Q: The target is a RidA family protein from Clostridia: MDMINRYECNGLYARVVEHNGILYFAGRTCGDYEKIEDQTRGILKIIEDTLEAHNSDKRHILRAQIFLKDIARDYQPMNEVWKSWIEPGYEPARVTVQASLAREHSLIEIVVTAVTKEANEE

The starting antibody Fv, numbered sequentially along each chain, is: VH: QVQLQESGPGLVKPSETLSLTCTVSGFPANNYVVHWVRQAPGKGLEWLGVIGVKGSTTYNTPFTSRLTISVDTSKNQFSLKLSSVTAADTAVYYCARKDATLLQHWGQGTLVTVSS VL: EIVLTQSPDFQSVTPKEKVTITCRASQSIEIFLHWYQQKPDQSPKLLIKHASALQSGIPSRFSGSGSGTDFTLTINSLEAEDAATYYCQQNNKKLLTFGQGTKLEIK

Structure prediction before any mutation:
């Protein structure tokens, strides 16, 4: 039986939904920091810790969606942080676009989809 | 309201197993990562280990042979067992829930004394 | 293992003075350094996350700075209720570590 598991529900959304070994993450922001690099590092730390808690890691990310408040200004510095974090050969399918974000001080929001290590071990 | 509450025997004899529970309310135990931290009297904080939402554990290096952390989702409880205790294991033991990357919600702590 | 070394271990302080506590990491932990306050007979309380971001509900007299290996907690105008022990903590690696603590007492 393929159960849908919902983690960290807050009445509006779950921060992680799992089905068939696939992990669907809510979008993450880290808007208490002034610089795009620090917001990006904070988000990637949150994502990495959440992957670990769900028996996954950054090598098992399938898809990443990146939303930038100001893509012209922030695309390159965001990518520098991303490149230093991602493991070569394990890059997820990624899209980066400009968008209006829900929180005024957020410069970036990232959402990922990953698989658990068990699902990958066939 | 998020709450964590540690409970245990208070006194444990040397060489026996220390057994603690952390009863949580305001969230399901299988939905959040929980850490254990202890503090010997007059000393600093010492991280013991963590249990993930699927029950996987990571323990601090000195404790890998003696420590077991587990969860019982039907009782909304986390458990810590520390075997072969000595007086050096006398401490206040805390459980703490991780919010995002941080230990933001702590229990009140429970003192365990190891004495003959 | 990442070792965090705080300085000083103990300081006797006067209300309204500026207090600075340092934390040095044995290797770079980027911005992943957090500060906790622990009052006697209480559990630790998160003050500052990611080196410099003030936790909700924490008075603005507290601030943090630093990155890499050197970090600072500052209390700009000390109040009597700030007498406590302060710990830095890192989670850059999955094995979490705490500094040894800095105890502040009021003169």
């Amino acid at each position: 039986m393929d159960m849908i598991n919902r983690y960290e529900c807050n009445g509006l959304y779950a921060r992680v939904v799992e089905h068939n070994g696939i992990l669907y993450f809510a979008g993450r922001t880290c808007g208490d920091y002034e610089k795009i690099e620090d917001q990006t590092r904070g988000i990637l730390k949150i994502i990495e810790d959440t992957l670990e808690a769900h028996n996954s890691d950054k090598r098992h990310i399938l898809r990443a969606q990146i939303f930038l408040k100001d893509i012209a200004r922030d695309y390159q510095p965001m990518n520098e942080v991303w490149k230093s974090w991602i493991e070569p050969g394990y890059e997820p399918a990624r899209v980066t676009v400009q968008a209006s974000l829900a929180r005024e001080h957020s410069l970036i929001e990232i959402v990922v989809t990953a698989v658990t290590k068990e699902a990958n071990e066939e | 309201q998020v709450q964590l509450q540690e409970s245990g025997p208070g006194l444990v004899k040397p060489s026996e197993t220390l057994s603690l529970t952390c009863t949580v309310s305001g969230f399901p135990a299988n939905n959040y990562v929980v850490h254990w931290v202890r503090q010997a009297p007059g000393k600093g904080l010492e991280w013991l280990g963590v249990i993930g939402v699927k029950g996987s554990t990571t323990y601090n290096t000195p404790f890998t042979s003696r420590l077991t952390i587990s969860v019982d989702t039907s009782k909304n409880q986390f458990s810590l067992k520390l075997s072969s205790v000595t007086a050096a294991d006398t401490a206040v033991y805390y459980c703490a829930r991780k919010d995002a990357t941080l230990l933001q919600h702590w229990g009140q702590g429970t003192l365990v004394t190891v004495s003959s | 293992e990442i070792v965090l070394t705080q300085s000083p271990d103990f300081q006797s302080v006067t209300p309204k003075e500026k207090v600075t506590i340092t934390c040095r990491a044995s290797q770079s932990i980027e911005i992943f350094l957090h500060w906790y306050q622990q009052k006697p007979d209480q559990s630790p309380k998160l003050l500052i996350k990611h080196a410099s971001a003030l936790q909700s509900g924490i008075p603005s007299r507290f601030s943090g700075s630093g990155s890499g290996t050197d970090f600072t907690l500052t209390i700009n105008s000390l109040e009597a209720e700030d007498a406590a022990t302060y710990y830095c903590q890192q989670n850059n690696k999955k094995l979490l570590t705490f500094g040894q603590g800095t105890k502040l007492e009021i003169k």

A: Every structure and every effect on binding described here comes from computation, not experiment.

Q: The first trial is light F32L, at a CDR-L1 phenylalanine that rests against target R41 and K45. Is the result predicted to be a weaker binder?

A: Yes, weaker. The leucine variant cannot be placed reliably, so its contacts are unknown. The broad ring probably suits the long hydrocarbon stems of those two target side chains. The starting design remains the template, the best design so far.

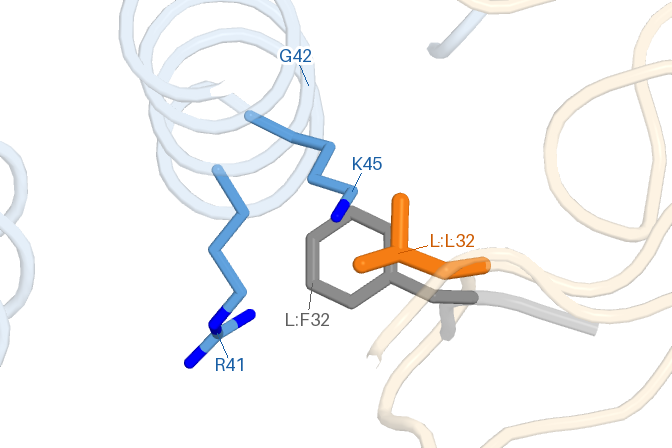
Light F32L beside target R41, G42 and K45, with the old side chain gray, the new one orange and target residues blue. Only one of the repeated predictions is pictured each time, with dashes for its possible hydrogen bonds; the text follows the consensus of the predictions, so the two can differ.

Q: Heavy T101, in CDR-H3, lies against target K45, I46 and D49. How is predicted binding affected by T101S?

A: Positively, and this variant becomes the template. Serine gives up target K45, still touches I46 and D49, and gains a hydrogen bond to D49. Without threonine's methyl group, the hydroxyl may turn more easily toward the carboxylate.

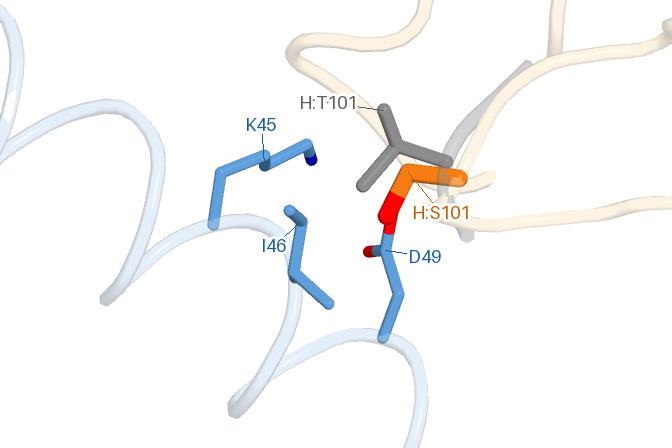
Heavy T101S with target K45, I46 and D49.

Q: Heavy D99, in the same loop, forms a salt bridge with target R15 but sits near the like charge of E8. Is the D99E variant's modelled binding stronger or weaker?

A: Neither; about equal, so aspartate stays. Glutamate makes no consistent contact with the target. Losing an attraction and a repulsion together may roughly cancel out.

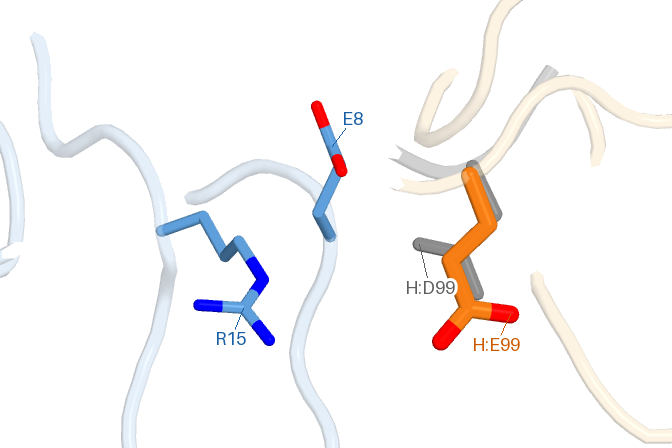
Heavy D99E with target E8 and R15.

Q: Heavy N30, in CDR-H1, only grazes target Y7. Could you tell me whether N30D improves the predicted affinity?

A: No, predicted affinity is steady, and the template is unchanged. Aspartate grazes the same tyrosine, probably too far toward the edge of the interface for its charge to matter.

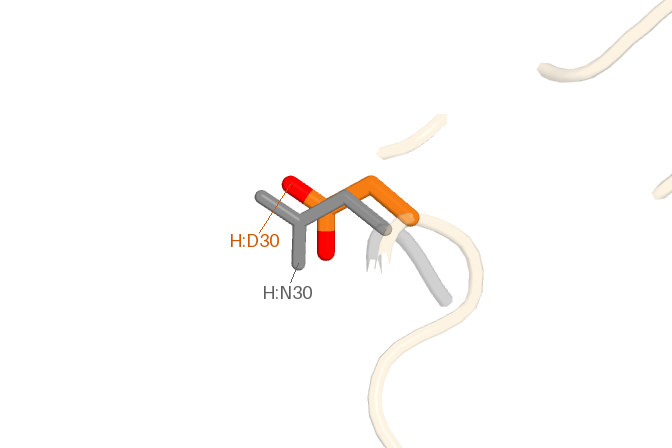
Heavy N30D, with no target residue near enough to be drawn.

Q: Light F32T puts threonine in place of the ring lying on target R41 and K45. Is binding expected to be lost?

A: Yes, predicted binding declines sharply, and phenylalanine stays. No dependable bound arrangement emerges, but a short, branched, polar side chain seems unlikely to cover the surface the ring covers.

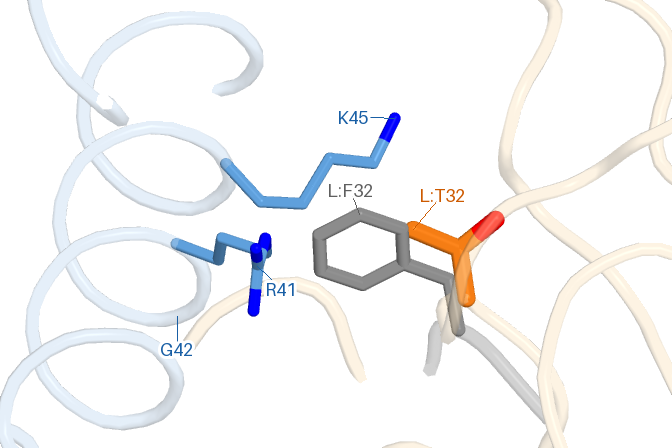
Light F32T with target R41, G42 and K45.

Q: Heavy N31, in CDR-H1, leans on target Y7. Does N31Q make this a weaker binder in the predictions?

A: No, a stronger one, and the replacement joins the template. Glutamine keeps the contact with target Y7 and hydrogen-bonds to the backbone of R6, E8 and C9. Its extra methylene likely brings the amide within reach of that stretch of main chain.

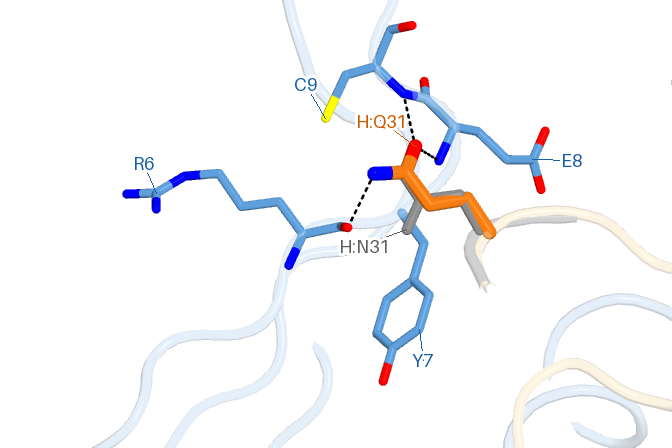
Heavy N31Q with target R6, Y7, E8 and C9.

Q: How is computed binding affected by light F32N, which offers target R41 and K45 a small amide instead of the ring?

A: Negatively, by a wide margin, so the template stands. Asparagine touches target K45 but not R41. Elsewhere, light K49 gains packing against target D32, while heavy V53 loses its main-chain hydrogen bond with target A53. Reduced nonpolar coverage is a plausible cause of the drop.

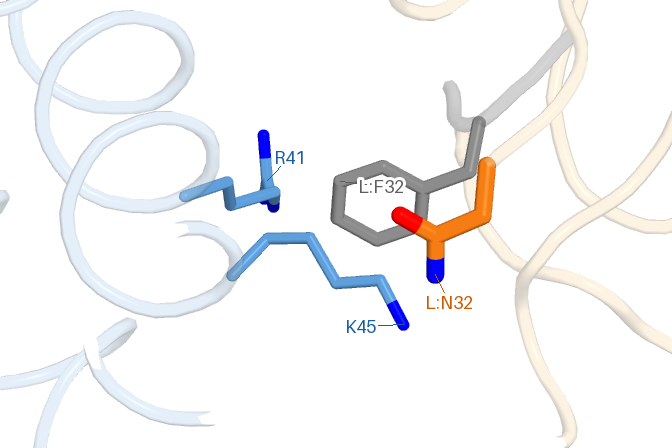
Light F32N with target R41 and K45.

Q: Heavy A100, in CDR-H3, sits against I46 on a target helix. Pick the word for the A100S variant's predicted binding: stronger or weaker?

A: Neither; about equal, and alanine is retained. Serine still meets target I46 and adds a hydrogen bond to R28. That bond may only repay the cost of stripping water from the hydroxyl.

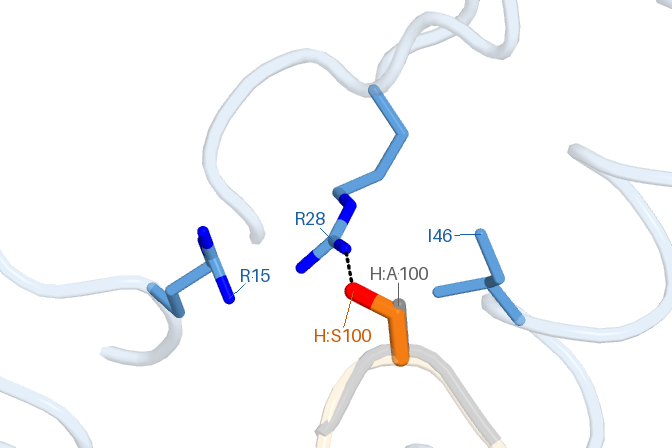
Heavy A100S with target R15, R28 and I46.

Q: Heavy G52, in CDR-H2, hardly reaches target A53. Can you say whether G52F improves the modelled affinity?

A: Yes, modelled affinity improves, giving a new template. The ring settles against target E52 and A53, although heavy V53 loses its main-chain hydrogen bond to that alanine. Covering helix surface that glycine leaves open appears to outweigh the loss.

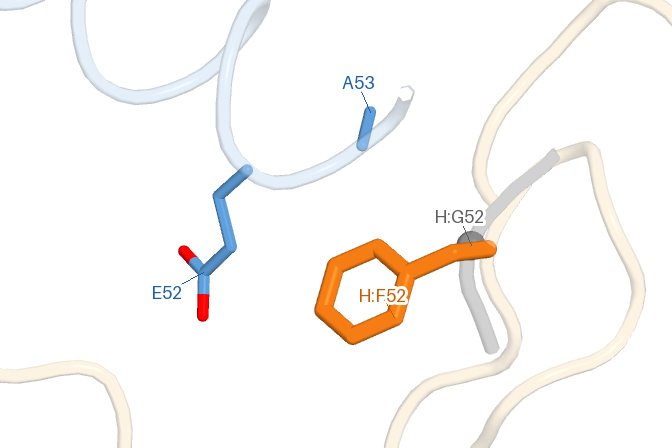
Heavy G52F with target E52 and A53.

Q: Light E30S+L95P changes a residue in CDR-L1 and another in CDR-L3, neither in regular contact with the target. Is predicted binding lost?

A: No, it's gained, and both replacements enter the template. Serine just brushes target R41, and proline has no lasting contact, so the contacts explain little. Proline might steady its loop, but this trial cannot assign the gain to either replacement.

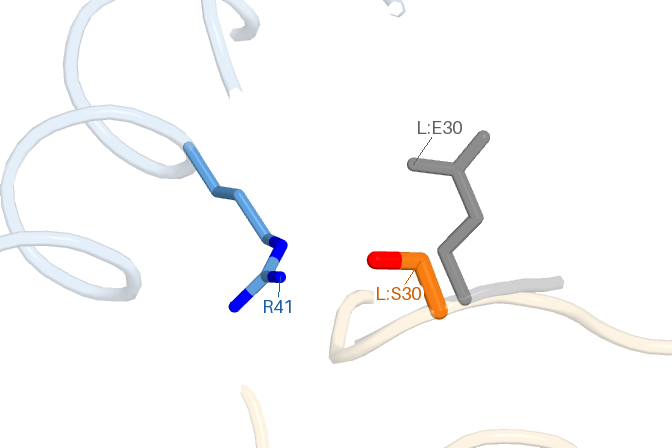
Light E30S with target R41.

Q: Light S52, in CDR-L2, makes only glancing contact with target Y33. Is S52G expected to make a weaker binder?

A: No, predicted binding is essentially unchanged, so serine stays. Glycine has the same marginal contact, suggesting that the hydroxyl contributes little.

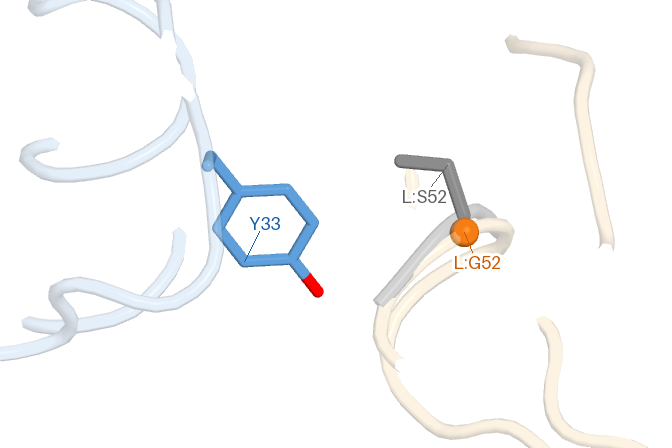
Light S52G with target Y33.

Q: Heavy A100V enlarges the side chain resting on target I46. How is modelled binding affected?

A: Negatively, and the template keeps alanine. Valine also rests on target I46, so the contacts alone don't account for the decline. Since serine is tolerated, the space may be too tight for a branched side chain.

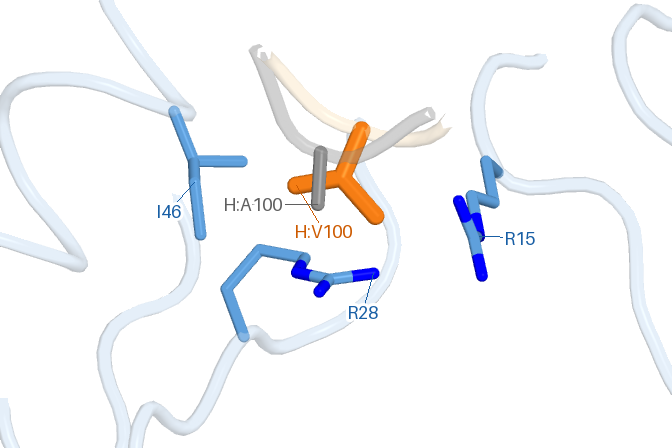
Heavy A100V with target R15, R28 and I46.

Q: Light F32V swaps the ring on target R41 and K45 for a smaller nonpolar group. Is computed binding stronger or weaker?

A: Weaker, so the replacement is set aside. Valine holds on to target K45 but loses R41, and a new salt bridge between heavy K54 and target E118 doesn't make up the difference. Taken with leucine, this suggests that being nonpolar is not enough without the ring's reach and flat face.

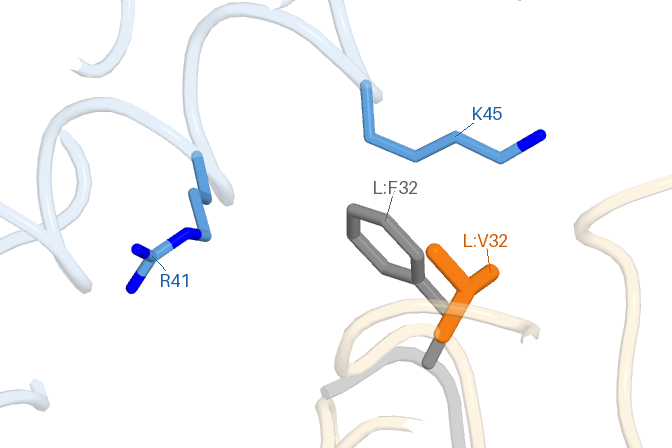
Light F32V with target R41 and K45.

Q: Heavy K98, in CDR-H3, forms a salt bridge with target D49. Could you tell me whether K98Q improves the expected affinity?

A: Yes, expected affinity improves, and this becomes the template. Glutamine scarcely reaches target D49, while heavy S101 regains packing against it. The contacts don't fully explain the gain, though a partly buried lysine may cost more in lost hydration than its salt bridge returns.

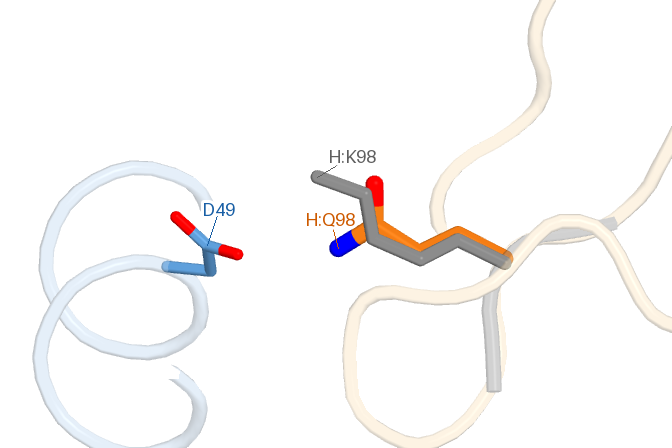
Heavy K98Q with target D49.

Q: Which design is best overall?

A: The one carrying heavy N31Q+G52F+K98Q+T101S and light E30S+L95P, which is predicted to bind far better than the start: VH: QVQLQESGPGLVKPSETLSLTCTVSGFPANQYVVHWVRQAPGKGLEWLGVIFVKGSTTYNTPFTSRLTISVDTSKNQFSLKLSSVTAADTAVYYCARQDASLLQHWGQGTLVTVSS VL: EIVLTQSPDFQSVTPKEKVTITCRASQSISIFLHWYQQKPDQSPKLLIKHASALQSGIPSRFSGSGSGTDFTLTINSLEAEDAATYYCQQNNKKPLTFGQGTKLEIK

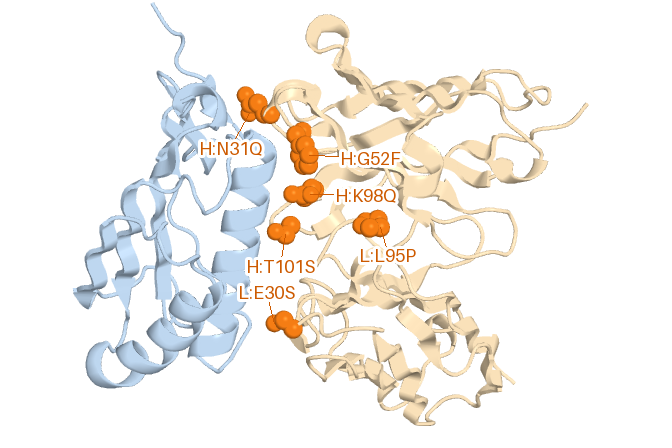
The whole final complex, with the target pale blue, the binder pale orange and side chains that differ from the start as orange spheres.

Q: What does this target want from a binder?

A: The predictions favor phenylalanine at light 32, against target R41 and K45, and at heavy 52, against target E52 and A53. They also favor polar groups of suitable reach: glutamine at heavy 31 for the target backbone around Y7, and serine at heavy 101 for target D49. Heavy 100 does best small, and heavy 98 does better as neutral glutamine than as lysine. Light S30 and P95 are supported only as a pair.

The modelled interface also keeps salt bridges from heavy K54 to target E18, light K49 to target D32 and light K94 to target E52, while light H50 packs against and hydrogen-bonds to target Y33. No trial varies those binder positions.

The predictions argue against shrinking light F32, especially to a small polar residue, and against valine at heavy 100. They also caution against assuming that every hydrogen bond or salt bridge pays for itself.